# Reshaping a minibinder against a Bacillaceae Hsp20 protein

The site on this Hsp20/alpha crystallin family protein from Bacillaceae posed a mixed chemical problem. A helical stretch offered mostly hydrophobic side chains, interrupted by acidic ones, while nearby strands offered basic residues and backbone groups available for hydrogen bonding. A helical minibinder of 76 residues had to cover the greasy surface without leaving polar groups buried and unpaired.

Target sequence: MDDQKPFKKRVINQGNQMDWENMHEKVEGVLGEDFWSDIMKVVPRRGPNIDFFETASEGVIVVELPGLESQNHVKVNVSGNQVILDGRIPYPYPVEKEQLTLNERYCGKFKRTIPMSFSFSPEQISASYKNGLLVLKVPKVHREKHVDISFDSE

Starting binder: SLQEEIDARAIKKIKELLQTLIETVAKGPSEESRKKKEDIKNKLIEIIEKNRDSSLVIDTFLIRPNQTNKAILALQ

A model of the two together, with the target as the first chain:
Amino acid sequence: MDDQKPFKKRVINQGNQMDWENMHEKVEGVLGEDFWSDIMKVVPRRGPNIDFFETASEGVIVVELPGLESQNHVKVNVSGNQVILDGRIPYPYPVEKEQLTLNERYCGKFKRTIPMSFSFSPEQISASYKNGLLVLKVPKVHREKHVDISFDSE
Amino acid sequence: SLQEEIDARAIKKIKELLQTLIETVAKGPSEESRKKKEDIKNKLIEIIEKNRDSSLVIDTFLIRPNQTNKAILALQ
């Protein structure tokens, strides 16, 4: 129960929060791509391809969604510190899937949950769509506690 | 819910395995280290296969925190 800071001395209360944010990069940097390639072979496809990155001020989610015509085809929800993408990519071909000689594009319903490692306000999330990419920007919220000092006046 | 508890337990195990992996690599190369890395890889694969239908568990693997860390480091 001892929540000690700061991280400069590596004071980690659960030992998990900072390590998790760094873990994939450290593993990739020291183990090489073969390790992750083996793992990714068994990960099931969950929907369209998604990239996520952060800057100092925001998280950015980029979703490959070619042919999106209206926002009713994808929903962006927030639950706790998680952004949830819920939508459907229709199968657009006049042949059955079994007739595809190559079948690499995702089609169907999808629900993707992207946890944020930072606080944010759902109302500040912005979404834009351009060139087949849905881009969500999730600004980080800083809650500074500023305590005004009252001086006795006469 | 029970499913949220199962998912949370799986995600916790994934984080623990990845942390152990980093610590194992930090000890330097050795045959023991190589075997431990392979063991951890197989355990991660097992968790994926047991939780194939859980979007929360699987999305944890698809979201690569290293892109987040690269962006933060670039701002230093």
């Amino acid at each position: 129960m001892d929540d000690q800071k700061p991280f400069k001395k590596r004071v980690i209360n659960q030992g998990n929060q900072m390590d998790w944010e760094n873990m994939h990069e450290k593993v990739e940097g020291v183990l090489g791509e073969d390790f992750w390639s083996d793992i990714m072979k068994v990960v099931p496809r969950r929907g369209p391809n998604i990239d996520f990155f952060e800057t100092a001020s925001e998280g950015v989610i980029v979703v490959e969604l070619p042919g999106l015509e209206s926002q009713n085809h994808v929903k962006v929800n927030v639950s706790g510190n998680q952004v949830i993408l819920d939508g459907r990519i229709p199968y657009p071909y006049p042949v059955e899937k079994e007739q595809l000689t190559l079948n690499e594009r995702y089609c169907g319903k999808f629900k993707r949950t992207i946890p944020m490692s930072f606080s944010f306000s759902p109302e500040q999330i912005s979404a834009s769509y351009k060139n087949g990419l849905l881009v969500l920007k999730v600004p980080k919220v800083h809650r500074e506690k500023h305590v005004d000092i009252s001086f006795d006046s006469e | 819910s029970l499913q949220e508890e199962i998912d949370a337990r799986a995600i916790k195990k994934i984080k623990e395995l990845l942390q152990t992996l980093i610590e194992t690599v930090a000890k330097g190369p050795s045959e023991e280290s190589r075997k431990k890395k392979e063991d951890i890889k197989n355990k991660l694969i097992e968790i994926i296969e047991k939780n194939r239908d859980s979007s929360l568990v699987i999305d944890t693997f698809l979201i690569r925190p290293n892109q987040t860390n690269k962006a933060i480091l670039a701002l230093q």

All structures and effects on binding described here were computed, and none was tested in an experiment. Each variant was compared with the baseline, the best design up to that point.

At the start, binder L21 and V25 in helix 1 lay against the target's helical surface, as did K41, L44, I45 and I48 in helix 2. Binder R52, in a loop, and D59, in helix 3, hydrogen bonded to the target backbone.

## I45->M and Q67->H

The variant combining I45->M and Q67->H was inferior by the score. Binder I45 had packed against target I39 and V42, while Q67 in helix 3 only grazed target E54. A flexible methionine may have fitted less well than branched isoleucine, but no reliable binding pose emerged to separate the two mutations.

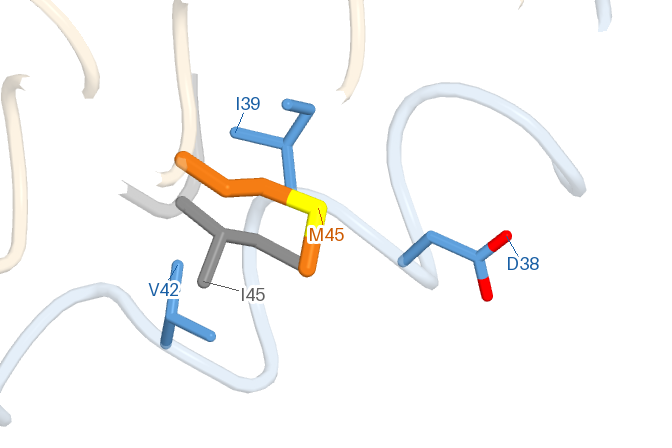
I45->M beside target D38, I39 and V42, with the old side chain gray, the new one orange and target residues blue. In every panel, a dashed line is a polar contact in that particular model; the text follows the consensus of the predictions, so the two can differ.

## E49->Q

E49->Q, in helix 2, proved superior by the score and entered the baseline. The glutamate had hardly reached target V42, whereas glutamine packed against it, plausibly because a neutral amide is easier to place beside a hydrophobic group. The binder also shifted: its F61 met target W36 and its L62 met target M40, while its I63 left target I114.

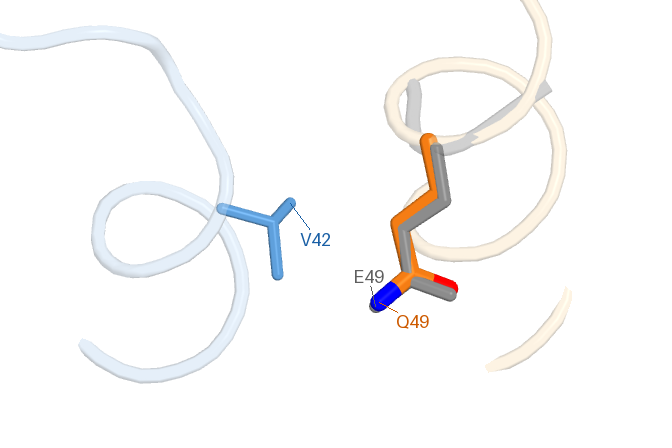
E49->Q near target V42, with the old binder superposed on the new pose.

## Q76->N

Shortening the binder's last residue with Q76->N gave a far inferior score and no dependable pose. The glutamine had only brushed target V30, so its contacts did not explain a loss this large.

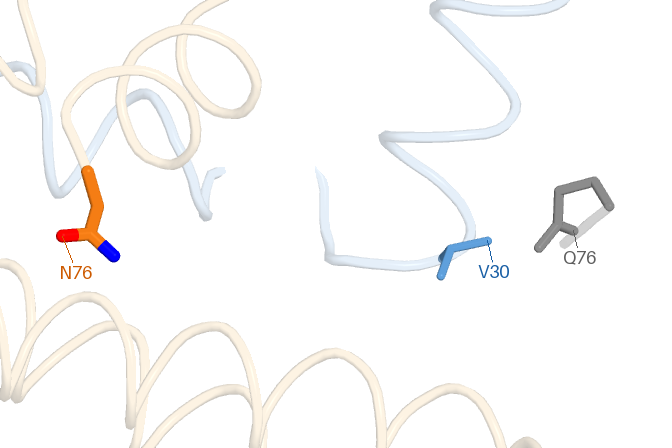
Q76->N near target V30, superposed on the baseline pose.

## R52->A

R52->A was far inferior by the score. The loop arginine had hydrogen bonded to the backbone of target V42 and packed against target P44. Alanine cannot make that side-chain bond, which may have helped hold this baseline in place; the variant had no well-defined pose.

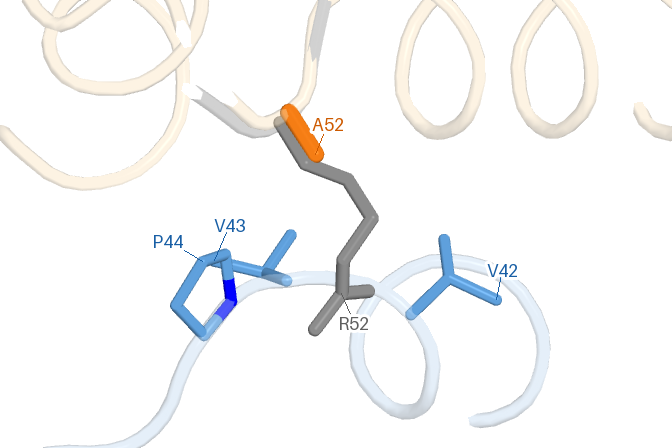
R52->A near target V42, V43 and P44, superposed on the baseline pose.

## R52->Y and L62->Y

Introducing R52->Y with L62->Y also left the binder far inferior by the score, with its placement uncertain. Tyrosine lacks the charge and flexibility with which R52 had reached the target V42 backbone. In helix 3, it is bulkier and more polar than the leucine that had rested on target M40. Either mutation could have been responsible.

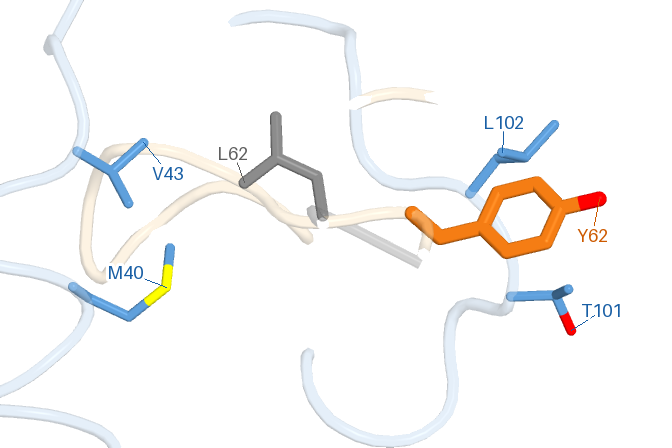
L62->Y near target M40, V43, T101 and L102, superposed on the baseline pose.

## K37->I and I63->L

K37->I together with I63->L scored about level with the baseline and was not kept. In helix 2, K37 had hydrogen bonded to the backbone of target V30; isoleucine instead packed against target L31 and F35. Binder L63 reached target P115, where I63 had lacked a steady contact. The new packing may merely have repaid the lost bond.

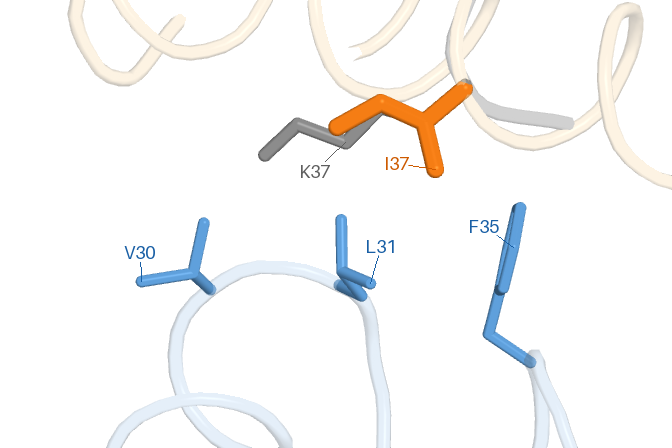
K37->I near target V30, L31 and F35, with the old binder superposed on the new pose.

## K50->A and P65->K

With K50->A and P65->K, the variant was superior by the score and became the baseline. Position 50 in helix 2 had no steady target contact before or after. Binder P65 had packed against target W36, and lysine extended that contact to target M40. Lysine's long hydrocarbon stem suits such neighbors, and removing proline may have steadied helix 3, although neither mutation was tested alone.

Binder L21 also gained contact with target W36 as binder T68 lost it, and binder S55 reached target K111.

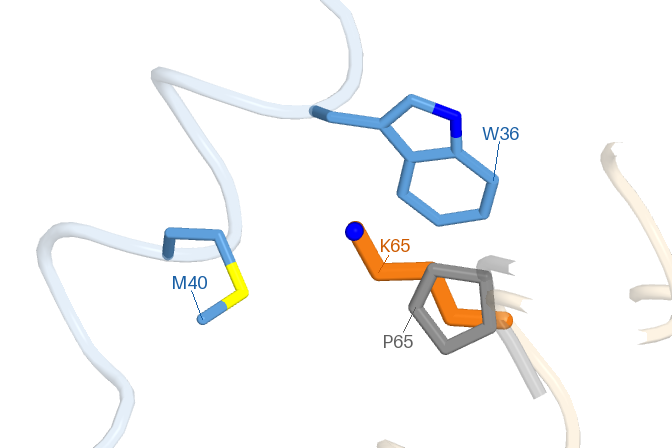
P65->K near target W36 and M40, with the old binder superposed on the new pose.

## L21->W, K41->L and K65->M

The combination of L21->W, K41->L and K65->M came out inferior by the score. Binder L21 had touched target L31, F35 and W36, but tryptophan kept only F35. Binder L41 still packed against target F35 and I39 but gave up lysine's salt bridge to target D38. Binder M65 retained target W36 and M40.

The pose shifted, adding some packing elsewhere but breaking contacts that included those of binder V25 and K37 with target V30. Greater hydrophobicity apparently did not make up for the altered fit and lost charge pair.

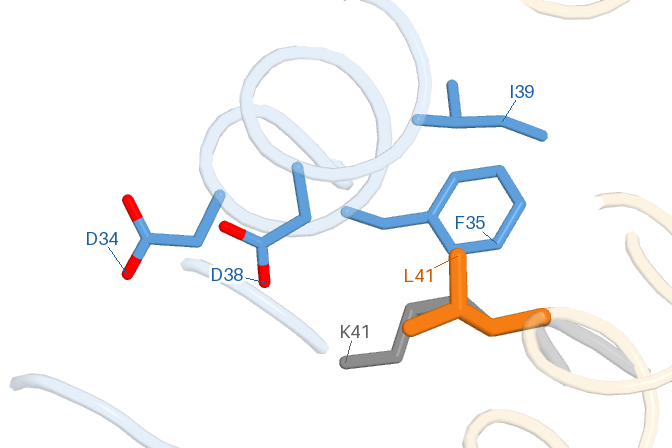
K41->L near target D34, F35, D38 and I39.

## S55->L and N66->I

S55->L and N66->I, both in helix 3, made a far inferior variant by the score, with no trustworthy pose. Binder S55 had packed against target K111 and hydrogen bonded to target T113, while N66 had no steady partner. Losing the hydroxyl beside that polar strand was a plausible cause, though it was not isolated.

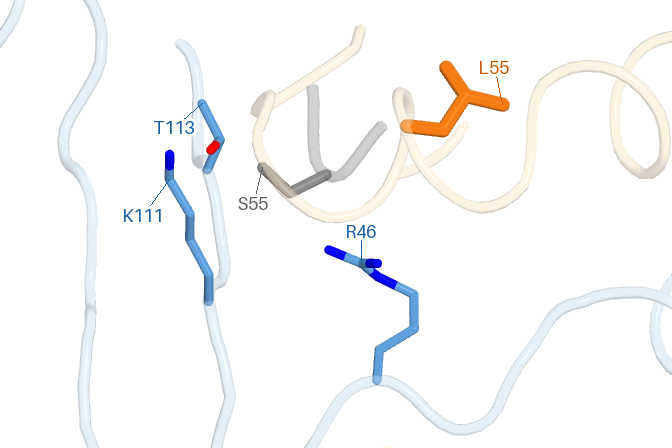
S55->L near target R46, K111 and T113, superposed on the baseline pose.

## K13->Q

K13->Q left the score essentially unchanged and was not retained. Neither residue at this helix 1 position made steady contact with the target, consistent with the charge there mattering little.

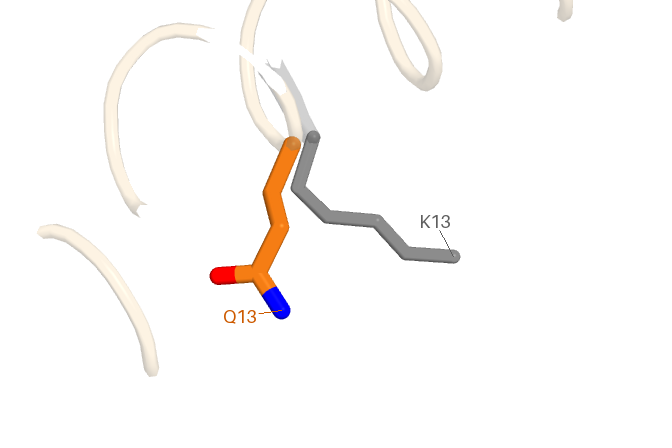
K13->Q, with no target residue close enough to be drawn.

## K37->I and R64->Y

Pairing K37->I with R64->Y produced a near tie by the score, and the baseline stayed. Binder I37 again gave up the hydrogen bond to target V30, this time packing against target F35 alone. Position 64 in helix 3 found no steady partner with either side chain, and binder L21 lost target W36. The exchange of bonding for packing again seemed roughly even.

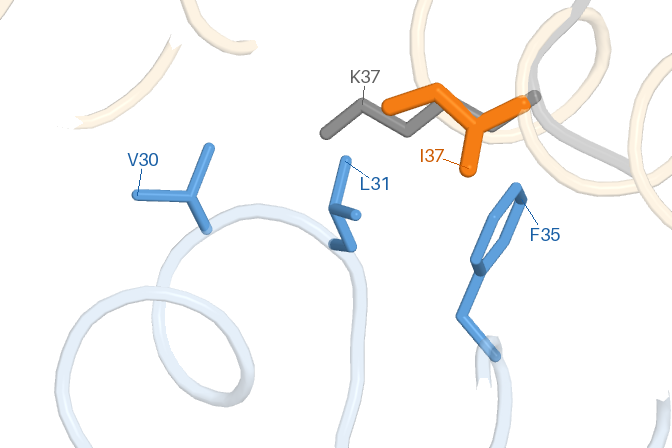
K37->I near target V30, L31 and F35.

## L44->Q, L62->Y and Q76->A

The variant carrying L44->Q, L62->Y and Q76->A was far inferior by the score and could not be placed reliably. In the baseline, these binder positions packed against target I39, M40 and V30, respectively. The mutations made the first polar, enlarged the second and truncated the third, so any of them could have spoiled the hydrophobic fit.

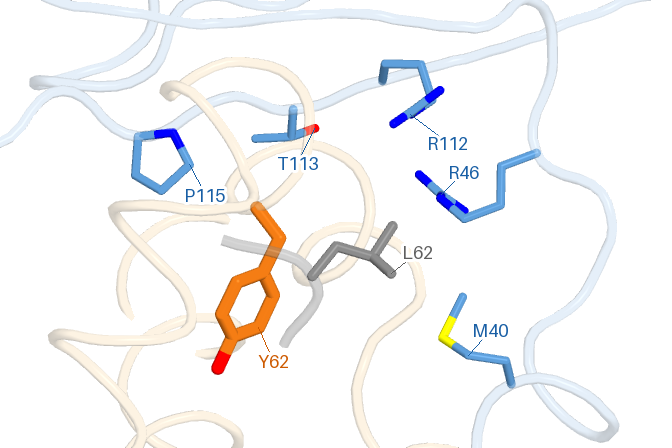
L62->Y near target M40, R46, R112, T113 and P115, superposed on the baseline pose.

## L56->G and I72->V

Trimming helix 3 with L56->G and I72->V gave a far inferior score. Binder L56 had covered target Q82 and T113, and I72 had met target V30 and L31. Both mutations removed packing surface, and glycine tends to loosen helices, but without a credible pose these remained inferences.

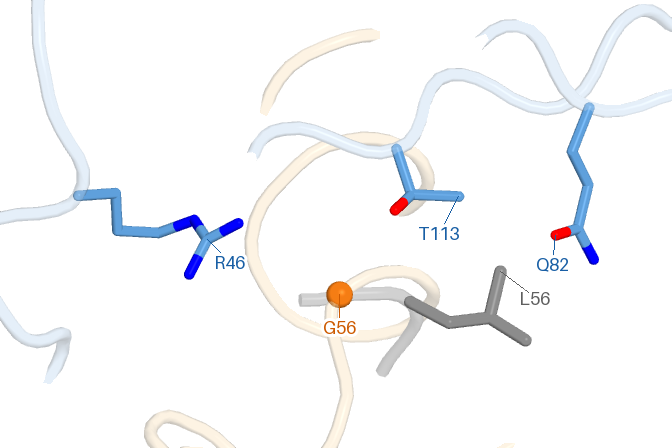
L56->G near target R46, Q82 and T113, superposed on the baseline pose.

## K12->R, Q19->K and I45->W

Together, K12->R, Q19->K and I45->W were superior by the score, and all were carried forward. The two helix 1 positions had no steady target contacts before or after. Binder I45 had packed against target D38, I39 and V42; tryptophan kept the hydrophobic pair, which its broad ring may have covered well. However, binder I58 lost target P44 and binder F61 lost target V43, so the contacts gave no clear account of the gain.

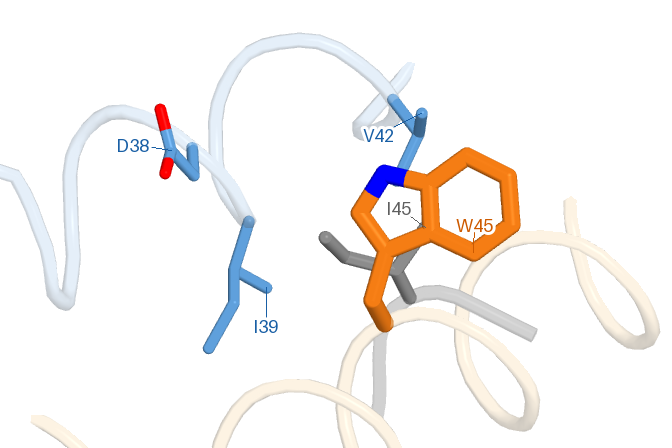
I45->W near target D38, I39 and V42.

## V25->L and R64->E

A superior score followed V25->L and R64->E, making this variant the baseline. Binder V25 had reached only target V30, while the longer leucine also met target L31. Binder L44 gained target F35, and binder L21 lost target W36. Fuller hydrophobic coverage was a likely benefit, although the charge reversal at position 64, still without a steady partner, could have contributed.

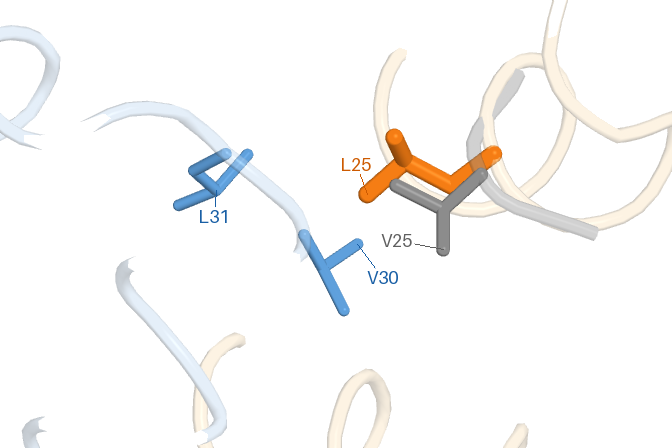
V25->L near target V30 and L31.

## K37->E, S55->A and L73->D

By the score, K37->E with S55->A and L73->D was far inferior. Binder E37 lost the bond to the target V30 backbone, and A55 lost the bond to target T113. In helix 3, L73 had packed against target M23, K26 and V27, whereas aspartate only skimmed M23 and V27. Losing both bonds while placing carboxylates near hydrophobic surface probably compounded the cost.

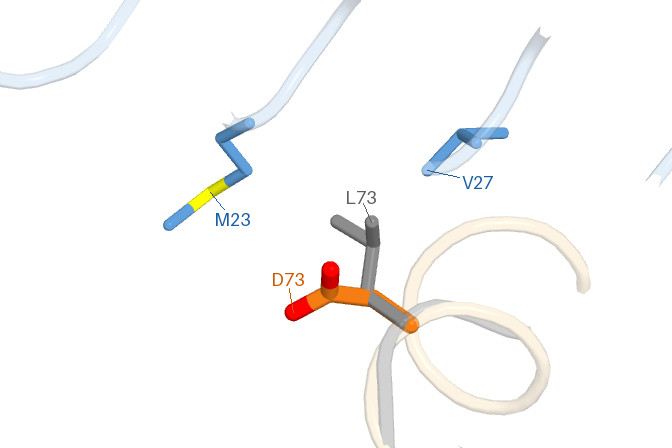
L73->D near target M23 and V27, with the old binder superposed on the new pose.

## L25->D and T60->Y

L25->D plus T60->Y yielded a far inferior score and no convincing pose. Aspartate replaced the leucine covering target V30 and L31, where a charge would be costly to bury. Binder T60 in helix 3 had only grazed target P115, although tyrosine might have crowded it.

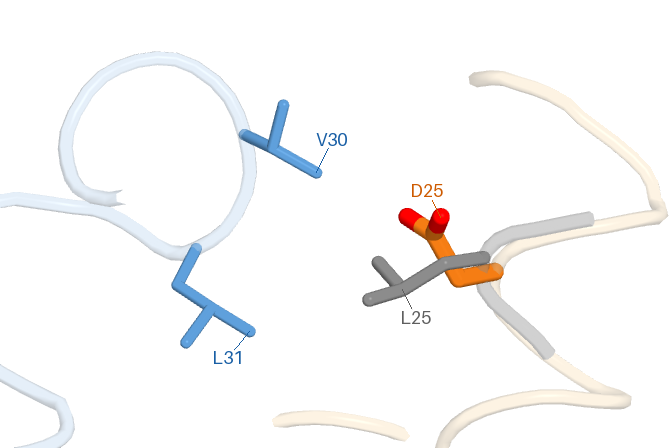
L25->D near target V30 and L31, superposed on the baseline pose.

## K37->I, W45->S and L73->R

K37->I, W45->S and L73->R together were comparable to the baseline by the score and were not adopted. Binder S45 kept only glancing contact with target I39 and V42, and R73 had no steady contact. Binder I37 traded the backbone bond for packing against target V30, L31 and F35.

Elsewhere, binder L21 and P29 gained contacts while L44, N69 and I72 lost some. The gains may have offset the losses; in this combination, neither W45 nor L73 was indispensable.

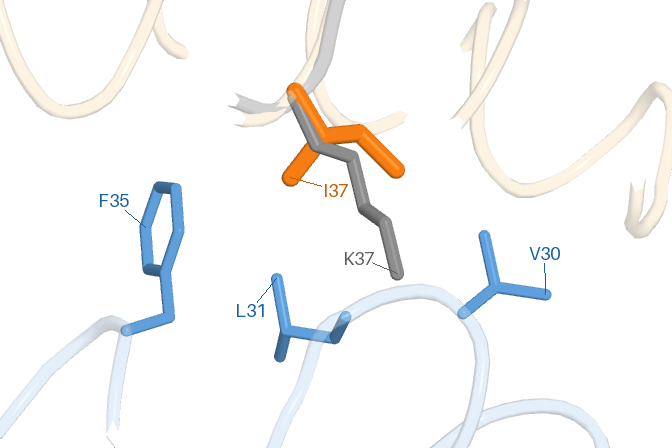
K37->I near target V30, L31 and F35, with the old binder superposed on the new pose.

## R52->A, L56->I and N69->R

The variant with R52->A, L56->I and N69->R was inferior by the score. Binder A52 kept target P44 but lost the bond to the target V42 backbone. Binder I56 added target P115 to its contacts with Q82 and T113. In helix 3, N69 had packed against target V27 and W36 and hydrogen bonded to W36; arginine kept only the W36 packing. Binder L73 also lost target K26.

The lost bonds probably outweighed the extra packing. Still, a pose survived here, so dependence on R52 seemed to vary with the surrounding sequence.

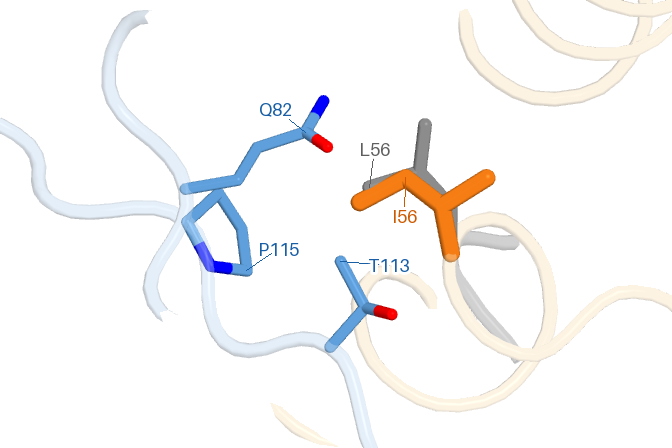
L56->I near target Q82, T113 and P115.

## The resulting design

The best design was the baseline established by V25->L and R64->E, which also carried K12->R, Q19->K, I45->W, E49->Q, K50->A and P65->K. It was far superior to the start by the score, and its interface was predicted with confidence.

Final binder: SLQEEIDARAIRKIKELLKTLIETLAKGPSEESRKKKEDIKNKLWEIIQANRDSSLVIDTFLIEKNQTNKAILALQ

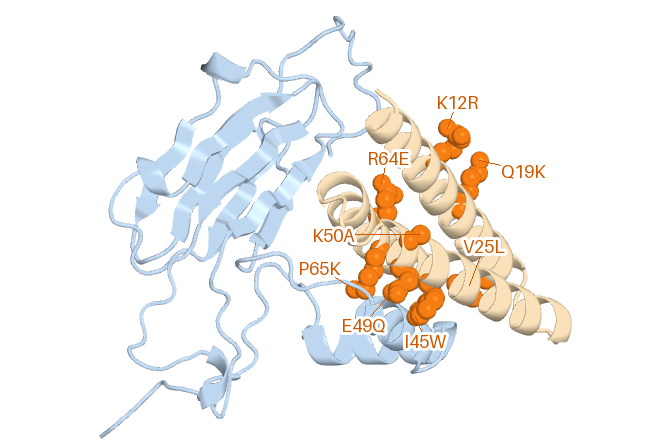
The final complex, with the target pale blue, the binder pale orange and side chains that differ from the start as orange spheres.

## What this target wants from a binder

The predictions favored well-fitted hydrophobic side chains along the target's helical surface. Binder L21, L25 and I72 covered the patch around target V30, L31 and F35; L44, W45 and I48 covered the one around target I39 and V42; and F61, L62 and the stem of K65 met target W36 and M40. Neutral glutamine was preferred to glutamate at binder position 49, and glutamine to asparagine at 76.

They also favored keeping polar partners around that packing: binder K41 for target D38, R52 for the target V42 backbone, S55 for target T113 and N69 for target W36. Binder D59, never mutated, paired with target R112 and the T113 backbone. Binder position 37 accepted either a hydrogen-bonding lysine or a packing isoleucine.

The modeled results argued against acidic residues at binder positions 25, 37 and 73, tyrosine at 62, shrinking 56 and 72, and stripping several polar contacts at once. Most of these warnings came from combined mutations, so the share belonging to each position remained uncertain.